The target is a transcriptional coactivator p15 (PC4) C-terminal domain-containing protein from Prokaryotic dsDNA virus sp.

Target sequence: MDNEKIIARIARNESDELLVRSGRYWNIDIIDLRWYNNNNPTRKGLRCNMKEARLLLRALQKTIGDVNEDEQKSDEN

Starting nanobody, numbered sequentially along the chain: QVQLQESGGGLVQAGGSLRLSCAASGRISSSYLMGWFRQAPGKEREFVAAVFWSDGITYNADSVKGRFTISRDNAKNTVSLQMNSLKPEDTAVYYCAAADFQDSDPKELAYWGQGTQVTVSS

Predicted structure:
Amino acid sequence: MDNEKIIARIARNESDELLVRSGRYWNIDIIDLRWYNNNNPTRKGLRCNMKEARLLLRALQKTIGDVNEDEQKSDEN
Amino acid sequence: QVQLQESGGGLVQAGGSLRLSCAASGRISSSYLMGWFRQAPGKEREFVAAVFWSDGITYNADSVKGRFTISRDNAKNTVSLQMNSLKPEDTAVYYCAAADFQDSDPKELAYWGQGTQVTVSS
Repeated sequence: MDNEKIIARIARNESDELLVRSGRYWNIDIIDLRWYNNNNPTRKGLRCNMKEARLLLRALQKTIGDVNEDEQKSDEN
Repeated sequence: QVQLQESGGGLVQAGGSLRLSCAASGRISSSYLMGWFRQAPGKEREFVAAVFWSDGITYNADSVKGRFTISRDNAKNTVSLQMNSLKPEDTAVYYCAAADFQDSDPKELAYWGQGTQVTVSS
């Protein structure tokens, strides 16, 4: 139905992982970020349309860049 | 709980227009999608158009893009489908639907109306 694809699996431990999935829902391209426990989806997650996903990407890129810059400065000192 | 009731279907000549309306009863939360699907005889139900309840952003199937316009009225708790340049292949039962876009389980629930017949004669 929704042409689902798993984009990434980010393991936390043996039973918990964060899945990033793409697909379509009512002709809307979506990204779903969700914690799975023992291969079952949990209520801990978020579904985005592509506009929301692009804004999230921008926010994460800025934050991750700042963290990497701070870590490099700490190592030099 | 959401209950949906369609109106505005009927018989129209090719090239003509119709406006479908869907009245919702009950509270529609900001995370909801409202939309229209259609089913022609012998075919599977197919997506036509959707609108986000919160901000009114719309999505259309390619087959109706440029001809159909979905809209919603939060104050009247309604969603409408303006259908222009109608073609015989648009003949179908049209269903109003509502679903929570943030639902974690895709098998949980769209709410559906009873359907309204649209017949486009050549």

All structures and binding effects described here were computed, and none were measured.

The first design put M34V and G35R into the nanobody's CDR1. Predicted binding was weaker, and the starting sequence remained the parent. M34 and G35 had only grazed the target's W26, and the variant had no reliable pose. A long, charged arginine may be hard to fit where glycine sat beside that ring, but its effect could not be separated from the valine's.

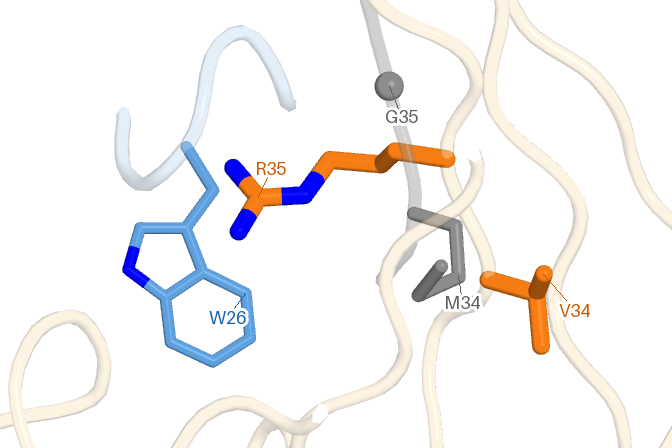
G35R and M34V near target W26, with old side chains in gray, new ones in orange and target residues in blue. In every panel, a dashed line is a polar contact in that particular model; only those that persist from model to model count as bonds in the text.

F101E and S104D, both in CDR3, were strongly disfavored by the calculation. F101 had packed against the target's Y25, I30, R47, C48 and N49, while S104 lay at the edge of target R34 and T42. The variant could not be placed with confidence. Acids might seem natural partners for those arginines, but glutamate probably could not replace the broad nonpolar surface of a phenyl ring.

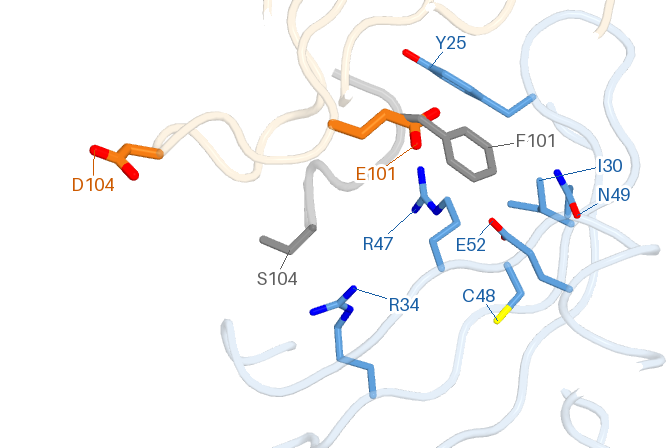
F101E and S104D laid onto the parent's pose, with target residues including Y25, I30, R34 and R47.

A97I with Q102F, also in CDR3, was predicted to diminish binding sharply. A97 had rested against target W26, and Q102 had lain along target R47 and hydrogen-bonded to its backbone. No dependable pose emerged. Isoleucine may have crowded the tryptophan, and a phenylalanine side chain cannot make glutamine's hydrogen bond, so either could have been responsible.

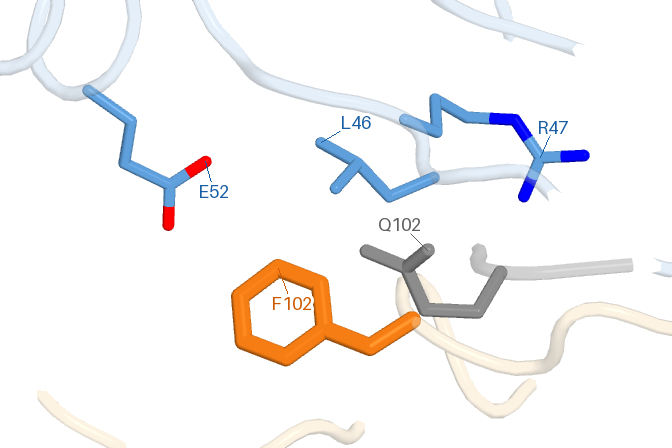
Q102F beside target L46, R47 and E52.

The next design combined F101L and S104T, and its predicted binding was weaker. Leucine kept position 101 hydrophobic, and threonine kept a hydroxyl at 104, yet the pose was uncertain. The flat ring of F101 may span the target surface from Y25 to N49 better than a smaller, branched chain can, although the threonine's share is unknown.

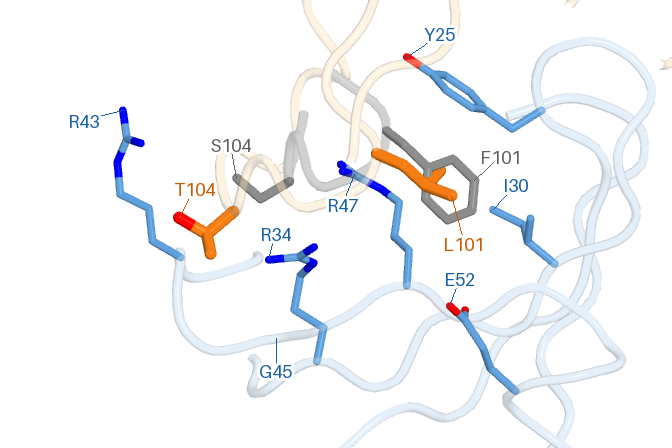
F101L and S104T among target residues including Y25, I30, R34 and R47.

L33R, A50F, A99G and S104D, spread over all three CDRs, were disfavored as a set. In the parent, L33 lay against target Y25, W26 and I28, and both alanines touched W26. Placing a charge on that hydrophobic patch, or a bulky ring close to the tryptophan, could have disrupted the fit. With no trustworthy pose, no single substitution could be blamed.

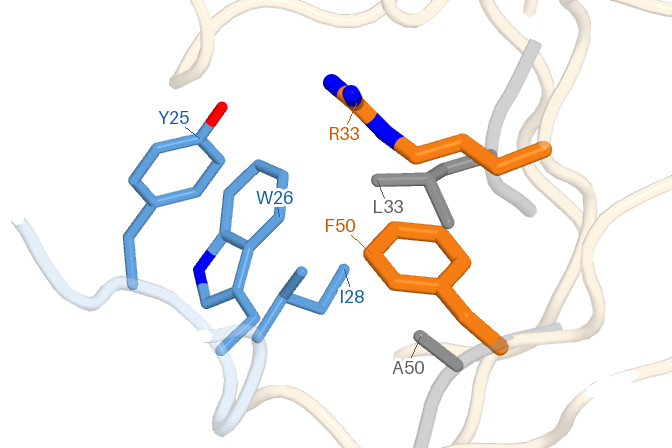
L33R and A50F around target Y25, W26 and I28.

Pairing M34F with S104L was predicted to boost binding, and this design became the parent. F34 skimmed target W26 just as methionine had. Position 104 traded its faint contacts with target R34 and T42 for an equally faint one with R47, and the binder's F101 lost its packing on target Y25. These contacts do not account for the gain.

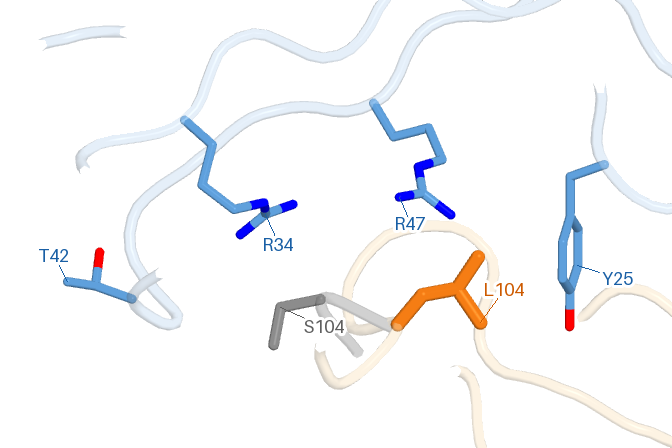
S104L with target Y25, R34, T42 and R47.

I57E in CDR2 and K107E in CDR3 gave stronger predicted binding, and both were carried forward. Neither old residue had touched the target consistently. E57 now brushed target N49, E107 brushed target M1 and Y25, and the binder's F101 gained a backbone hydrogen bond to target R47. The new contacts were light, so the benefit may have been partly electrostatic, since this face of the target carries several basic residues.

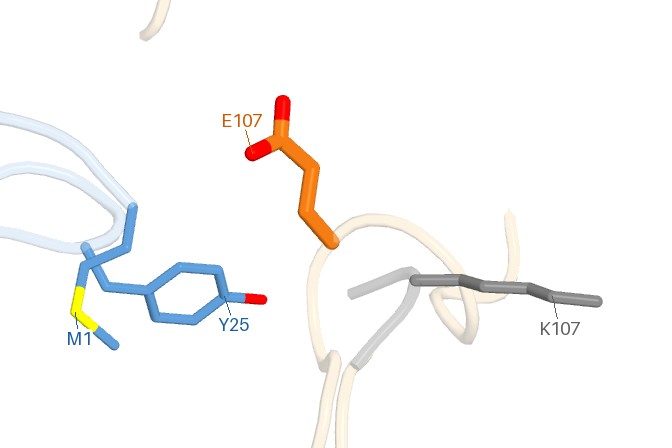
K107E near target M1 and Y25, with the old binder laid onto the new pose.

F34M and L104S restored two starting residues, and the calculation disfavored the pair. Position 34 stayed marginal to target W26. L104, which in the current parent packed against target R34, gave way to a serine with a backbone hydrogen bond to that arginine, and the binder's A50 gained packing on W26. Leucine against the hydrocarbon part of arginine may have been worth more than those additions, or F34 may have helped support the nanobody's own fold.

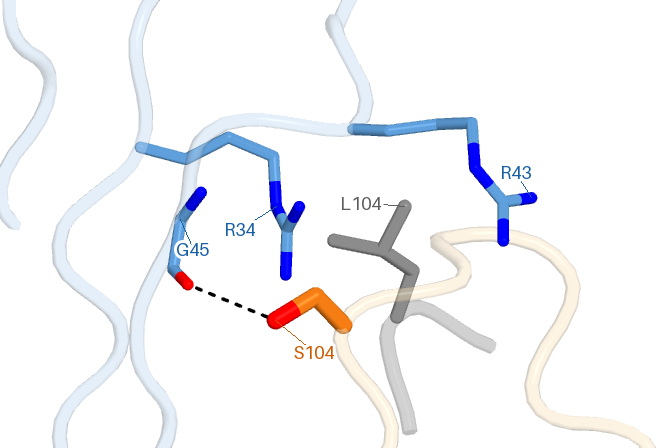
L104S with target R34, R43 and G45, with the old binder laid onto the new pose.

For a design carrying F34L, A50S, F52L and L104M, predicted binding came out weaker. L34 still only skimmed target W26, but S50 packed on it and hydrogen-bonded to its backbone. M104 packed on target R34 and P41 and made a backbone hydrogen bond to R47. The binder's Y59 also gained contact with target N27, and its A99 and E107 with target Y25.

On the other side of the balance, L52 lost the packing that F52 had on target I28, and the binder's F101 lost both target I30 and its hydrogen bond to R47. What these aromatic residues gave up plausibly outweighed the added contacts.

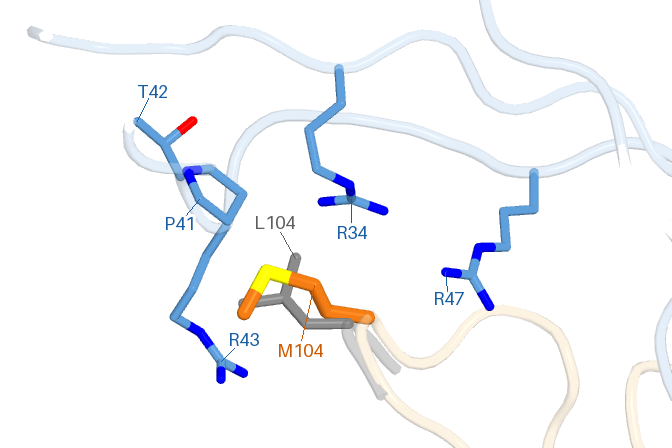
L104M with target R34, P41, T42, R43 and R47.

F34W together with G35R made predicted binding much weaker. Both positions had been on the fringe of target W26, and the variant had no credible pose. G35R had now been disfavored alongside both a smaller and a larger neighbor, which suggests a lack of room for arginine, though it was never tried alone.

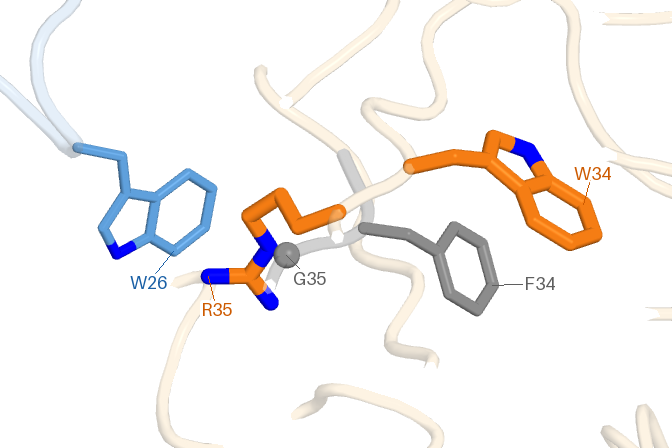
G35R and F34W near target W26.

The CDR3 substitutions D103S and P106L were favored by the calculation and passed into the parent. S103 kept the backbone hydrogen bond that aspartate had made to target R47, so that bond did not need an acidic side chain. P106 had packed on target Y25, whereas L106 reached both Y25 and R47. Leucine's longer reach is a reasonable explanation, but the serine may also have contributed.

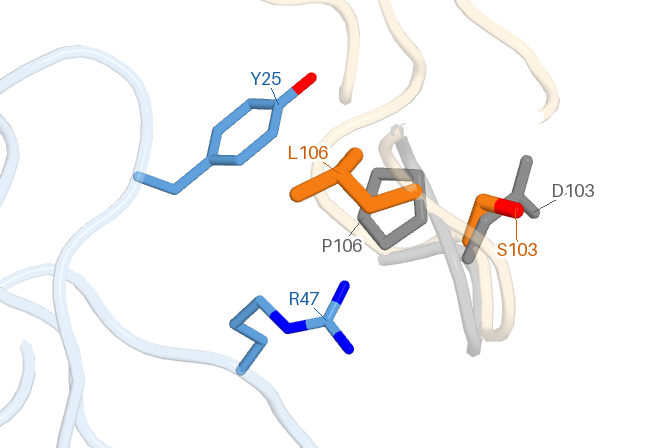
P106L and D103S beside target Y25 and R47.

With A99Y and L104M, predicted binding was weaker. Y99 packed on target Y25 and W26, which alanine already did in this parent, so the large ring found no new partner. M104 left target R34 for T42 and R43, and the binder's L106 picked up target M1. Crowding at 99 or the loss of leucine's fit at 104 could each explain the decline.

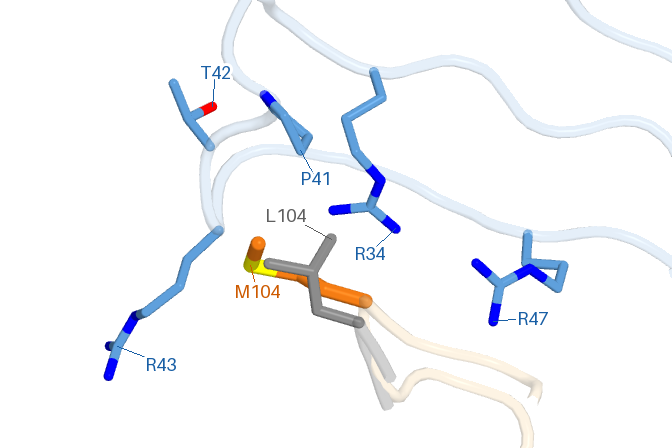
L104M among target R34, P41, T42, R43 and R47.

S31T in CDR1 and S54G in CDR2 left predicted binding essentially unchanged, and the parent was retained. Neither position had a consistent contact with the target before or after, in keeping with modest changes away from the interface.

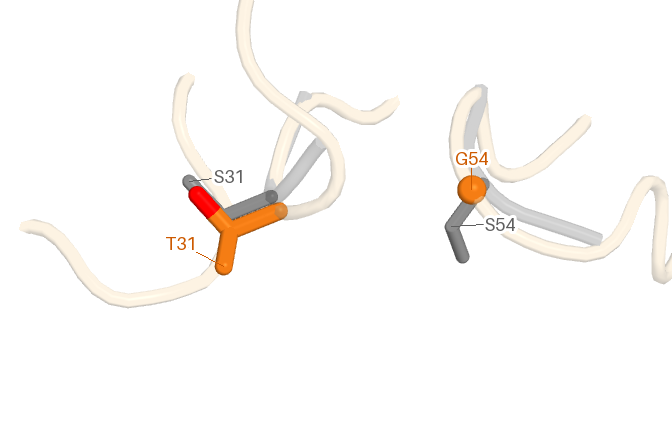
S31T and S54G, with no target residue close enough to be drawn.

Another design paired F34M with E57I and was predicted to diminish binding. Position 34 again made only glancing contact with target W26. E57 had been loosely near target N49 and K51, and I57 packed against K51. Closer packing may not have made up for removing a negative charge near a lysine. However, F34M had also been part of an earlier disfavored pair and could have been the cause.

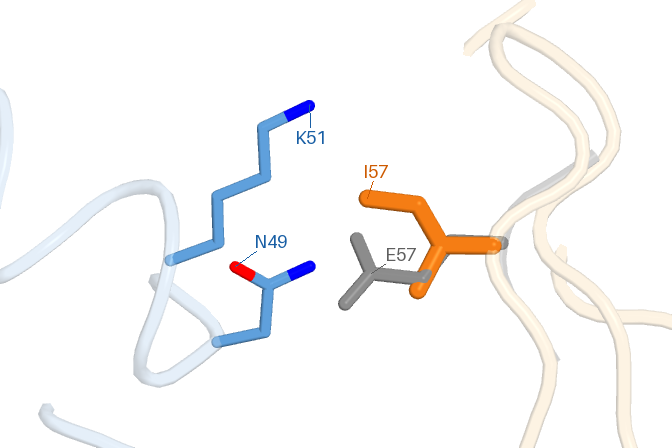
E57I beside target N49 and K51.

S29P, A99G, L109D and A110V were introduced together. Predicted binding was stronger, and the set was carried forward. Positions 29 and 109 stayed clear of the target. G99 gave up alanine's packing on target Y25 and W26, but V110 reached W26 where alanine had not, and the binder's A50 packed on it too. Trimming one side chain while enlarging another may have reshaped the pocket around the tryptophan. A99G had appeared in a disfavored design as well, so its value may depend on its partners.

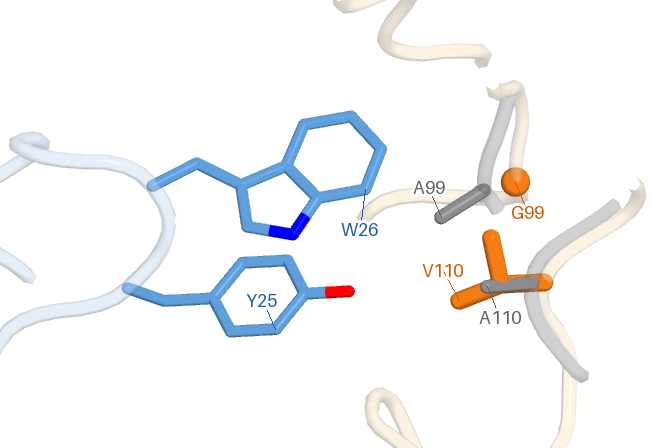
A110V and A99G with target Y25 and W26.

F52M with E107K was predicted to diminish binding greatly. F52 had packed on target I28 and N49, and E107 had hydrogen-bonded to the backbone of target M1. Neither replacement held a lasting contact, and new packing by the binder's F101 on I28 and N49 did not make up for it. Flexible methionine probably covered that patch less well than a ring, and lysine reversed the charge near the target's amino terminus.

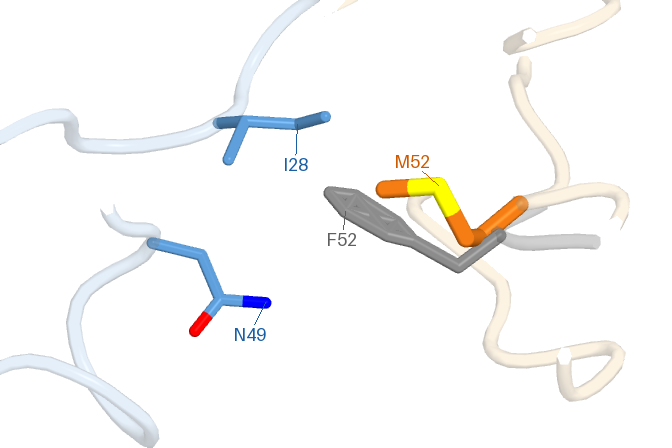
F52M beside target I28 and N49.

The best design overall therefore carried S29P, M34F, I57E, A99G, D103S, S104L, P106L, K107E, L109D and A110V. Its predicted binding was much stronger than that of the starting nanobody, and its interface was modelled with confidence.

Final sequence: QVQLQESGGGLVQAGGSLRLSCAASGRIPSSYLFGWFRQAPGKEREFVAAVFWSDGETYNADSVKGRFTISRDNAKNTVSLQMNSLKPEDTAVYYCAAGDFQSLDLEEDVYWGQGTQVTVSS

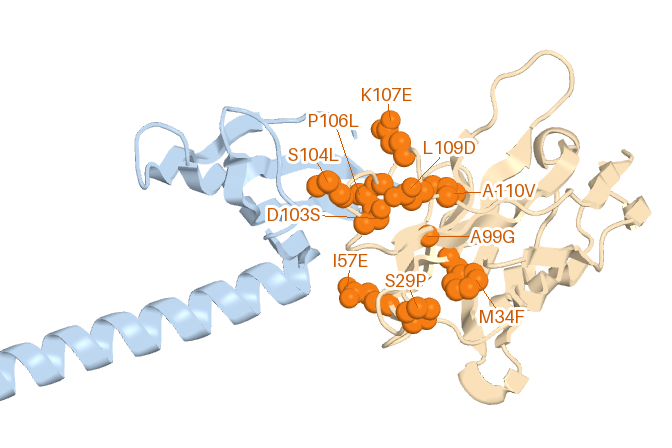
The final complex, with the target in pale blue, the binder in pale orange and side chains that differ from the start as orange spheres.

The predictions favor a binder that encloses the target's W26 in a close-fitting hydrophobic pocket. Here the binder supplied L33, framework F37 and F47, small A50 and A97, and V110, with glycine at 99. Next to the pocket, binder F52 and Y59 covered target I28, and binder N60 made a backbone hydrogen bond to target N27.

Along the target strand carrying R47, the calculations favor an aromatic ring at binder position 101, glutamine at 102 to bond with the target backbone, and a loop shape that preserves the backbone hydrogen bonds of 101 and 103. Leucines at binder positions 104 and 106 suited target R34 and the Y25/R47 surface, respectively. Acids were favored at the rim, where binder D55 formed a salt bridge with target K51, E57 lay nearby, and E107 bonded to target M1.

The predictions argue against arginine or extra bulk at binder positions 33, 35, 50, 97 and 99, against giving up the phenylalanines at 34, 52 and 101, and against lysine at 107. Because every substitution came with at least one other, these preferences are inferences from combinations.